Engineer: The target is the chemotaxis protein CheX from Bacillota.

Target sequence: MDVKYINPFIAGFLNVCSMLGLAGLQRTGLVKRAKLQTVKDVNVIIGLAGDIKGNVVLSMPESTACNIASTMMGGMPVAQFDLMPKSALCELANMAAGNSVSRFEELGLLVNITPPTLVNGKKVISLVSQVETLAIQFNGTQGTLELNVALEI

Starting minibinder: MKERKKIEFEFKSGGKVLRVKVDEEIDPEKLNLRIYEVLAETMEELSRRYGVKKLEVIWIVDGEVGSATLTAEAAKNLRRIVEENQ

Predicted complex (target, then binder):
Amino acid sequence: MDVKYINPFIAGFLNVCSMLGLAGLQRTGLVKRAKLQTVKDVNVIIGLAGDIKGNVVLSMPESTACNIASTMMGGMPVAQFDLMPKSALCELANMAAGNSVSRFEELGLLVNITPPTLVNGKKVISLVSQVETLAIQFNGTQGTLELNVALEI
Amino acid sequence: MKERKKIEFEFKSGGKVLRVKVDEEIDPEKLNLRIYEVLAETMEELSRRYGVKKLEVIWIVDGEVGSATLTAEAAKNLRRIVEENQ
Repeated sequence: MDVKYINPFIAGFLNVCSMLGLAGLQRTGLVKRAKLQTVKDVNVIIGLAGDIKGNVVLSMPESTACNIASTMMGGMPVAQFDLMPKSALCELANMAAGNSVSRFEELGLLVNITPPTLVNGKKVISLVSQVETLAIQFNGTQGTLELNVALEI
Repeated sequence: MKERKKIEFEFKSGGKVLRVKVDEEIDPEKLNLRIYEVLAETMEELSRRYGVKKLEVIWIVDGEVGSATLTAEAAKNLRRIVEENQ
């Protein structure tokens, strides 16, 4: 998997996290998987079309999602992952995807994104794509999370 | 190998609730794809018949609870995922 297609997503994600006060996120791992299949509690799914086709999934434990939502909502405690926290996670994903699209445009690539789809549940296998996937693992103040990138180039 | 799965869905829009049940042989590794298909079909139907713009849904399968927020765009995305994994 060519890093020139991965770096725009990493850079876009980290830039948006910085803007939203989610500072301190550090990459802790890079894992190749045969397919995009997640087992985390919260999955925010974004489809790609245009010069690059594929799927990106932001995946995390529910506790991480609640902590991120709390930060985005000005520090308001989040005890339940309900409508407002879910909306916050979708907004994060939407901003990260938009930032990534701008970075692809700088490389001469036109990429369209879907609005994010958030699905959550425990111990449910979430198969999103049969395409070889790069999972970029992060840890920070809010907890652990993965950015899963499966591109058809 | 397929297994017998009973899935109970509860869709909500405003104060109204729709319950759907599925009882089928499903490949456990593709269970979410069947769930996504039901979510998309239901959102599309309710959008067509009643003009629903947003649905909240929960489902229960194997004692575990999942949930999603559905719009017409989410339904399209879910259908794309299902089709791409056939």

Analyst: Every structure and outcome here is computed, not measured.

Engineer: The first candidate is Y36→N, in the binder's first helix. How does it fare?

Analyst: The modelled interaction gets weaker. Y36 rests against target V119, whereas with asparagine the binder cannot be placed reliably. A short polar side chain probably covers that hydrophobic spot poorly. The start remains the baseline.

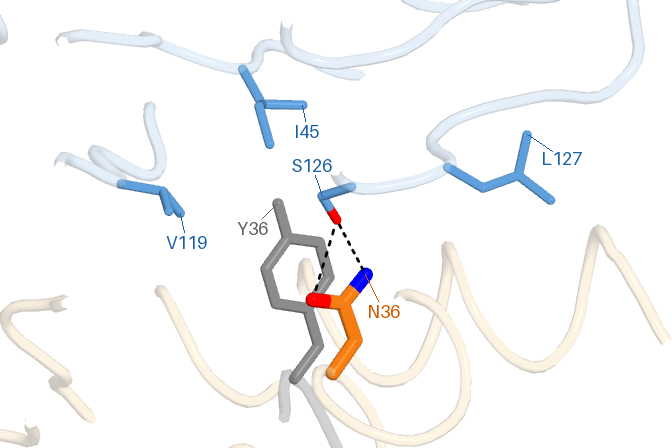
Y36→N near target I45, V119, S126 and L127, with the old side chain gray, the new one orange and target residues blue. Dashes in these pictures mark polar contacts in a single prediction; a bond that most other predictions lack is treated as absent in the text.

Engineer: What about N85→T, in the second helix?

Analyst: It is predicted to diminish binding. N85 touches target L127 and S129 and hydrogen-bonds to the backbone of V128 and Q130. Threonine may be too short to reach, though this candidate's placement is too uncertain to tell.

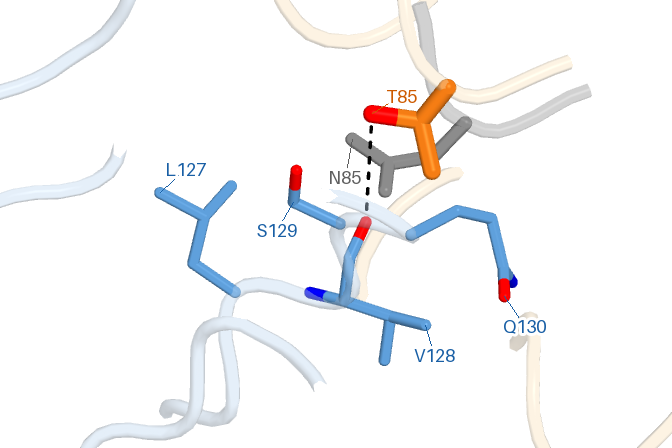
N85→T beside target L127, V128, S129 and Q130.

Engineer: And A74→S, in the same helix?

Analyst: The predicted effect is strongly positive, so this becomes the baseline. Both side chains sit against target T117. Serine adds a hydroxyl with little bulk, but no new contact explains the gain.

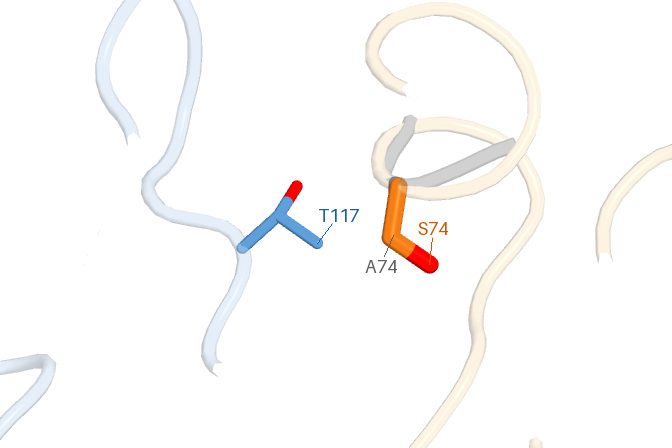
A74→S beside target T117.

Engineer: Next comes T69→L, on the binder's fourth strand.

Analyst: This is expected to enhance affinity greatly, and it is kept. Threonine only grazes the target. Leucine nestles against L83, K86 and S87 on a target helix, while its backbone hydrogen-bonds to that of target L118. The larger nonpolar group plausibly fills a gap and settles the strand pairing. Binder A68 also meets target V119, and binder S74 gains a P115 contact and a hydrogen bond to T117, although binder N77 and R80 each lose a hydrogen bond.

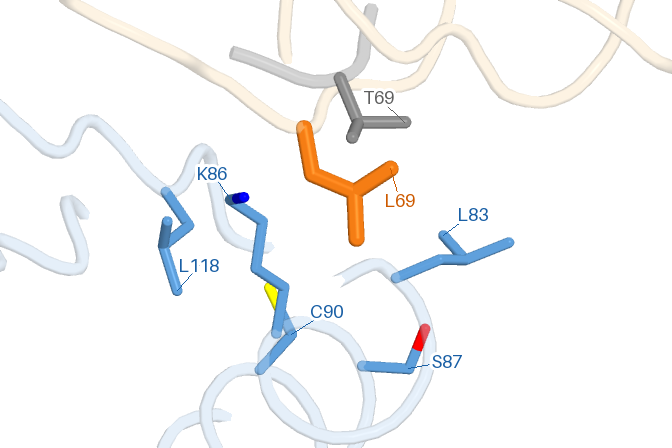
T69→L among target L83, K86, S87, C90 and L118.

Engineer: What happens with E56→K on the third strand plus L78→D in the second helix?

Analyst: The modelled interaction gets much weaker. K56 loses the glutamate's contact with target L83. D78 still touches target T117 and adds a hydrogen bond, but burying a charge where leucine sat is probably costly. Either replacement could be responsible, and neither is kept.

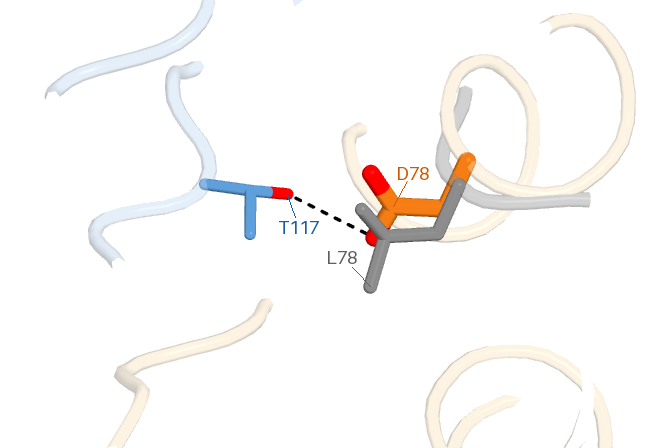
L78→D beside target T117.

Engineer: How about E56→L together with A68→Q, on the fourth strand?

Analyst: That pair is far inferior by the score. In the baseline, E56 touches target L83 and A68 touches target V119. The candidate has no dependable binding arrangement, so its contacts cannot show which replacement matters.

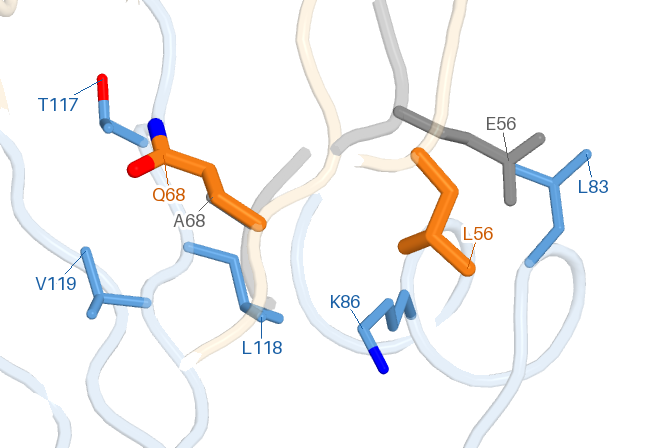
A68→Q and E56→L near target L83, K86, T117, L118 and V119.

Engineer: And A68→M alone?

Analyst: It is expected to reduce affinity sharply. Methionine keeps alanine's contact with target V119, but binder L69 loses its backbone bond to target L118 and its contact with K86. The extra bulk seems to pry the paired strands apart, and A68 stays.

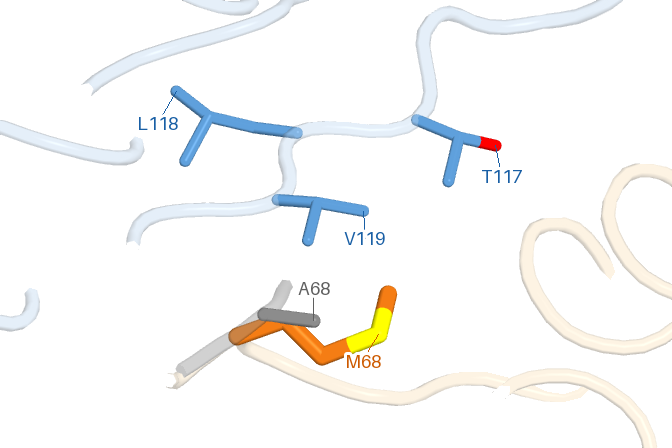
A68→M beside target T117, L118 and V119.

Engineer: Back in the first helix, what does Y36→W do?

Analyst: Predicted binding is essentially unchanged. Tyrosine now touches target I45 and V119, and tryptophan extends that to T38, S126 and V128. However, binder N32 loses its hold on target L127, so gains and losses may cancel. The baseline keeps Y36.

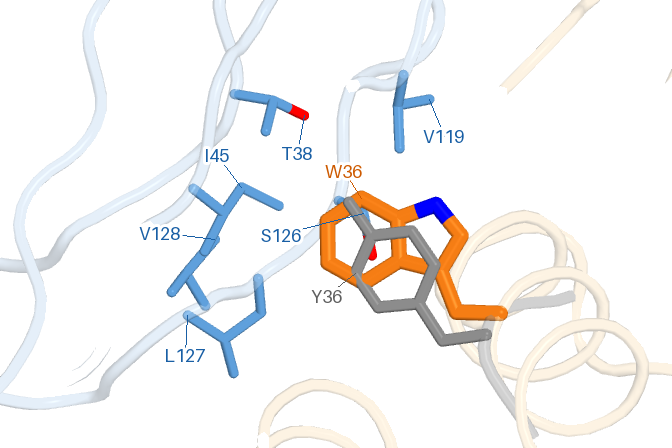
Y36→W among target T38, I45, V119, S126 and V128.

Engineer: What about N85→Q?

Analyst: The predicted effect is negative. Glutamine still lies against target L127, but its hydrogen bond goes to the backbone of L127 instead of V128, and binder N32 loses its L127 contacts. Together with the threonine candidate, this suggests that the site suits an amide of asparagine's length.

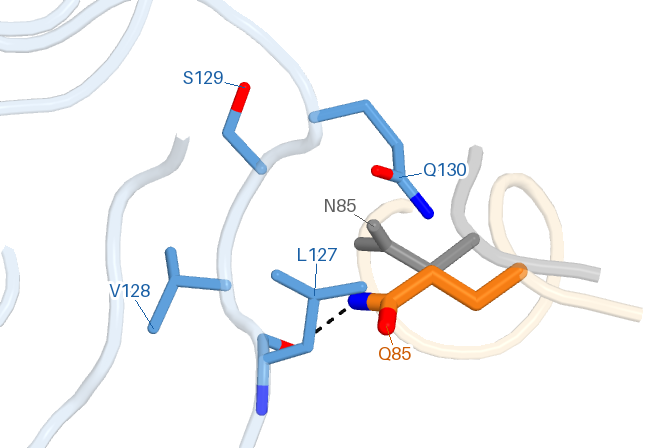
N85→Q beside target L127, V128, S129 and Q130.

Engineer: How does S74→L compare?

Analyst: It is predicted to diminish binding substantially. Leucine still meets target T117 but gives up serine's hydrogen bond there and its contact with P115. The backbone bond between binder L69 and target L118 also goes, suggesting too little room for a large side chain.

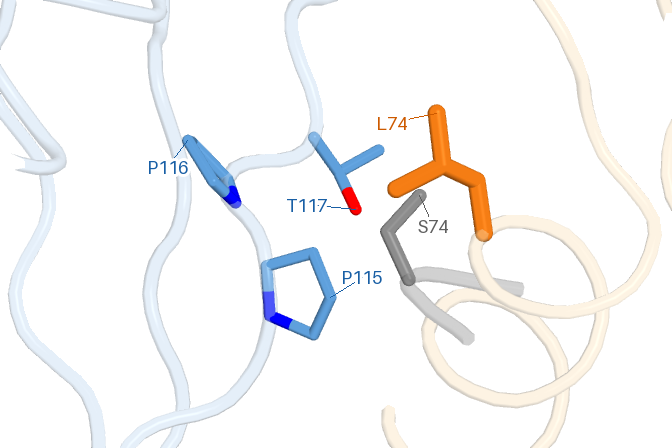
S74→L near target P115, P116 and T117.

Engineer: Next are V61→A and G66→S, on the third and fourth strands.

Analyst: The predicted effect is neutral, and the baseline stands. V61 only brushes target V124, and alanine makes no lasting contact. Position 66 skims target N120 and G121 either way, with serine also grazing V124. Both positions appear peripheral.

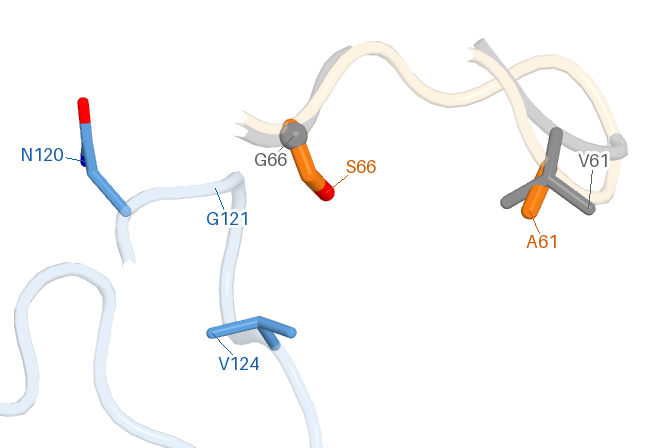
G66→S and V61→A near target N120, G121 and V124.

Engineer: What does L69→K do?

Analyst: The modelled interaction becomes far weaker. Lysine touches target L83 and hydrogen-bonds to S87, but lacks leucine's contact with K86 and its backbone bond to L118. A positive charge probably sits poorly beside the target's own K86. Leucine stays.

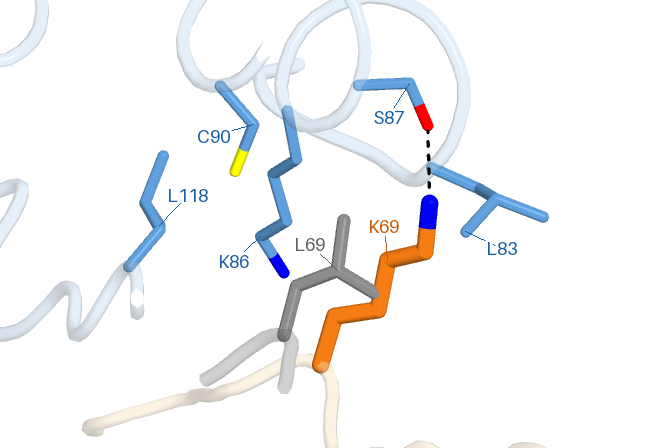
L69→K among target L83, K86, S87, C90 and L118.

Engineer: And L39→M in the first helix, with W59→F on the third strand?

Analyst: Together they are predicted to boost binding, and both enter the baseline. Phenylalanine keeps tryptophan's contact with target V119, which methionine just reaches and L39 does not steadily touch. Binder N85 gains a hydrogen bond to target Q130. The fit around V119 may improve, but neither replacement can be credited alone.

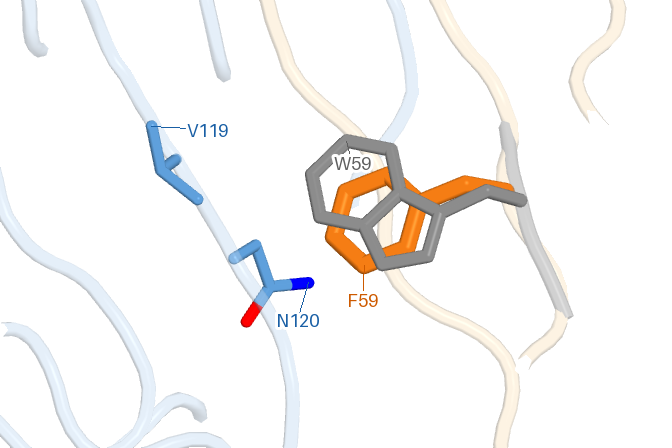
W59→F beside target V119 and N120.

Engineer: What about L70→H, on the fourth strand, with S74→Y?

Analyst: By the score, this candidate is greatly inferior. L70 lightly touches target T117, while histidine finds no stable partner. Tyrosine lies against T117 without serine's hydrogen bond, and binder N77 and I81 lose contact with target N55. Crowding at 74 would match the leucine result, though histidine may contribute.

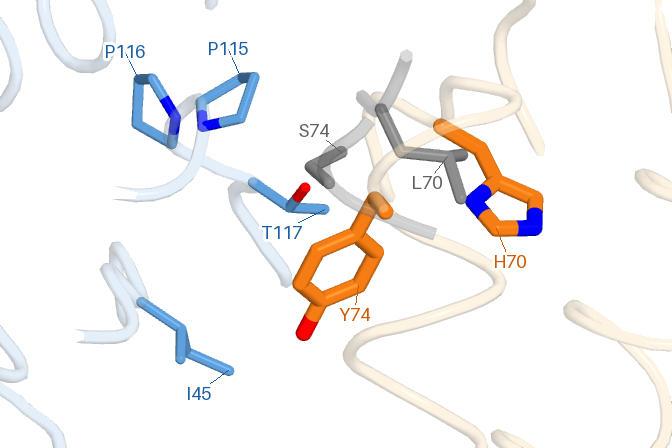
S74→Y and L70→H near target I45, P115, P116 and T117.

Engineer: At the same positions, how do L70→F and S74→A fare?

Analyst: The modelled interaction gets stronger, and both carry forward. Phenylalanine settles against target T117, which leucine only grazes. Alanine gives up serine's contacts with T117 and touches target P115 instead. Since serine ranks well above alanine in the earlier setting, the preferred small residue may depend on its neighbors, or F70 may outweigh a loss at 74.

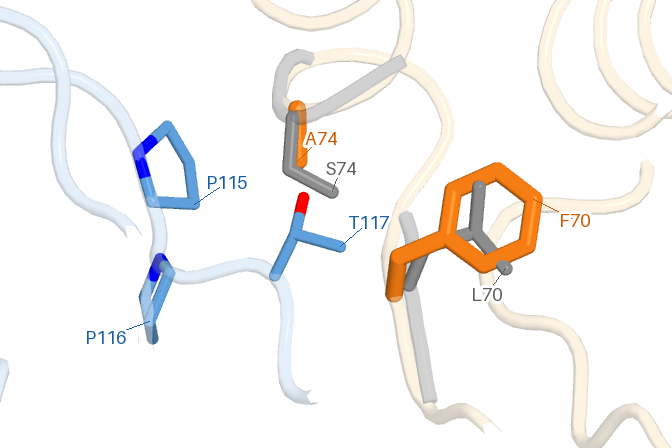
S74→A and L70→F near target P115, P116 and T117.

Engineer: Next is L69→M with L78→A.

Analyst: The predicted effect is strongly negative. Methionine preserves the backbone bond to target L118 and the K86 contact, but trades L83 for S87 and C90. A78 loses leucine's contact with target T117, and binder F59 comes off target V119. Lost nonpolar packing is a likely cause, though the replacements are not separated.

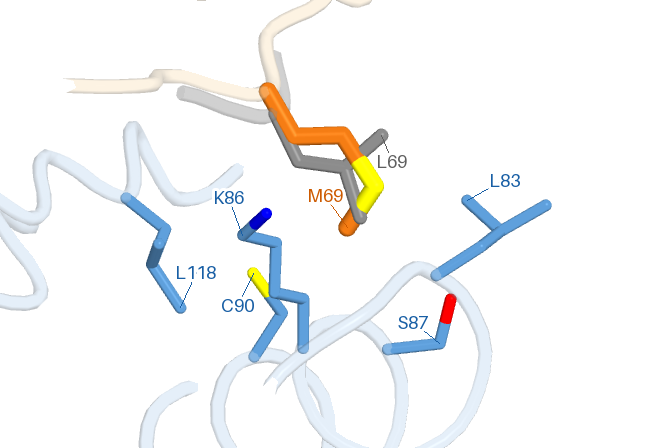
L69→M among target L83, K86, S87, C90 and L118.

Engineer: What about E56→L with S67→L, on the fourth strand?

Analyst: They are expected to reduce affinity considerably. L56 does not maintain glutamate's contact with target L83. L67 retains the backbone pairing with target N120, but has no hydroxyl for serine's hydrogen bond to K86. Either loss could matter, and the baseline holds.

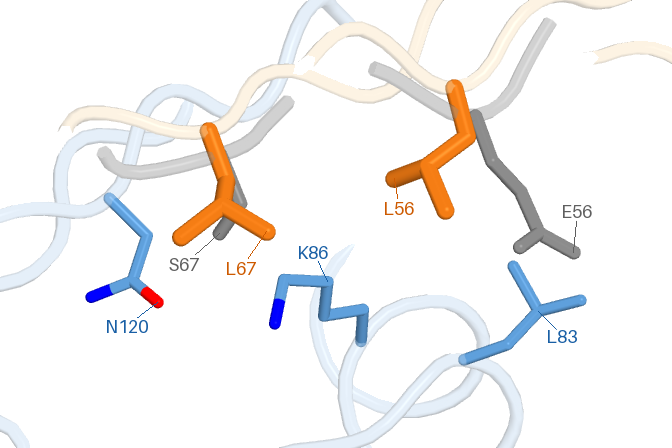
S67→L and E56→L near target L83, K86 and N120.

Engineer: And E56→W with R80→Q, in the second helix?

Analyst: This candidate is inferior by the score. Tryptophan keeps the contact with target L83, but glutamine loses arginine's hydrogen bonds to the backbone of target L48 and G54, perhaps for lack of reach. Target V119 also exchanges binder F59 for Y36 as a partner. Each replacement's share is unclear, and neither is kept.

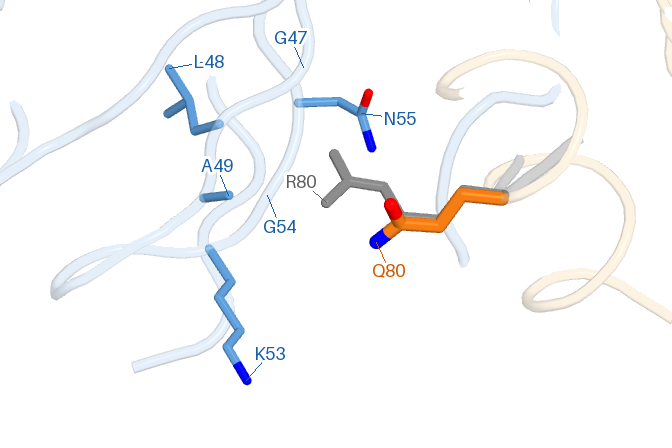
R80→Q near target G47, L48, G54 and N55.

Engineer: Which design ranks highest overall?

Analyst: The one carrying L39→M, W59→F, T69→L and L70→F, with position 74 back at alanine. It is far superior to the start by the score, and its interface is predicted with confidence.

Final sequence: MKERKKIEFEFKSGGKVLRVKVDEEIDPEKLNLRIYEVMAETMEELSRRYGVKKLEVIFIVDGEVGSALFTAEAAKNLRRIVEENQ

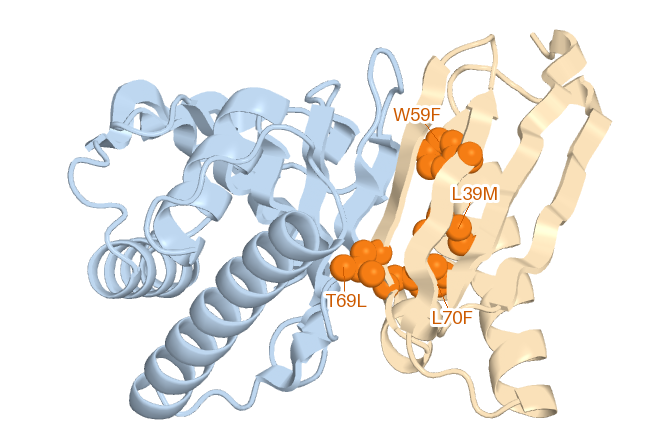
The final complex, with the target pale blue, the binder pale orange and side chains that differ from the start as orange spheres.

Engineer: So what does CheX want from a binder?

Analyst: The predictions favor a strand whose backbone pairs with target L118 and N120. Along it, they favor leucine at 69 against target L83 and K86, a small alanine at 68 against V119, and probably serine at 67 for its bond to K86. Aromatics at binder 36 and 59 suit the hydrophobic patch of target I45 and V119. Binder F70 and L78 cover target T117, though the evidence for those two and F59 comes from paired replacements.

On the second helix, the predictions favor serine or alanine at 74, asparagine at 85 and possibly arginine at 80, the latter two bonding to the target's backbone. They disfavor bulk at 68 or 74, lysine at 69, a short polar residue at 36 and, less certainly, replacing E56 or L78.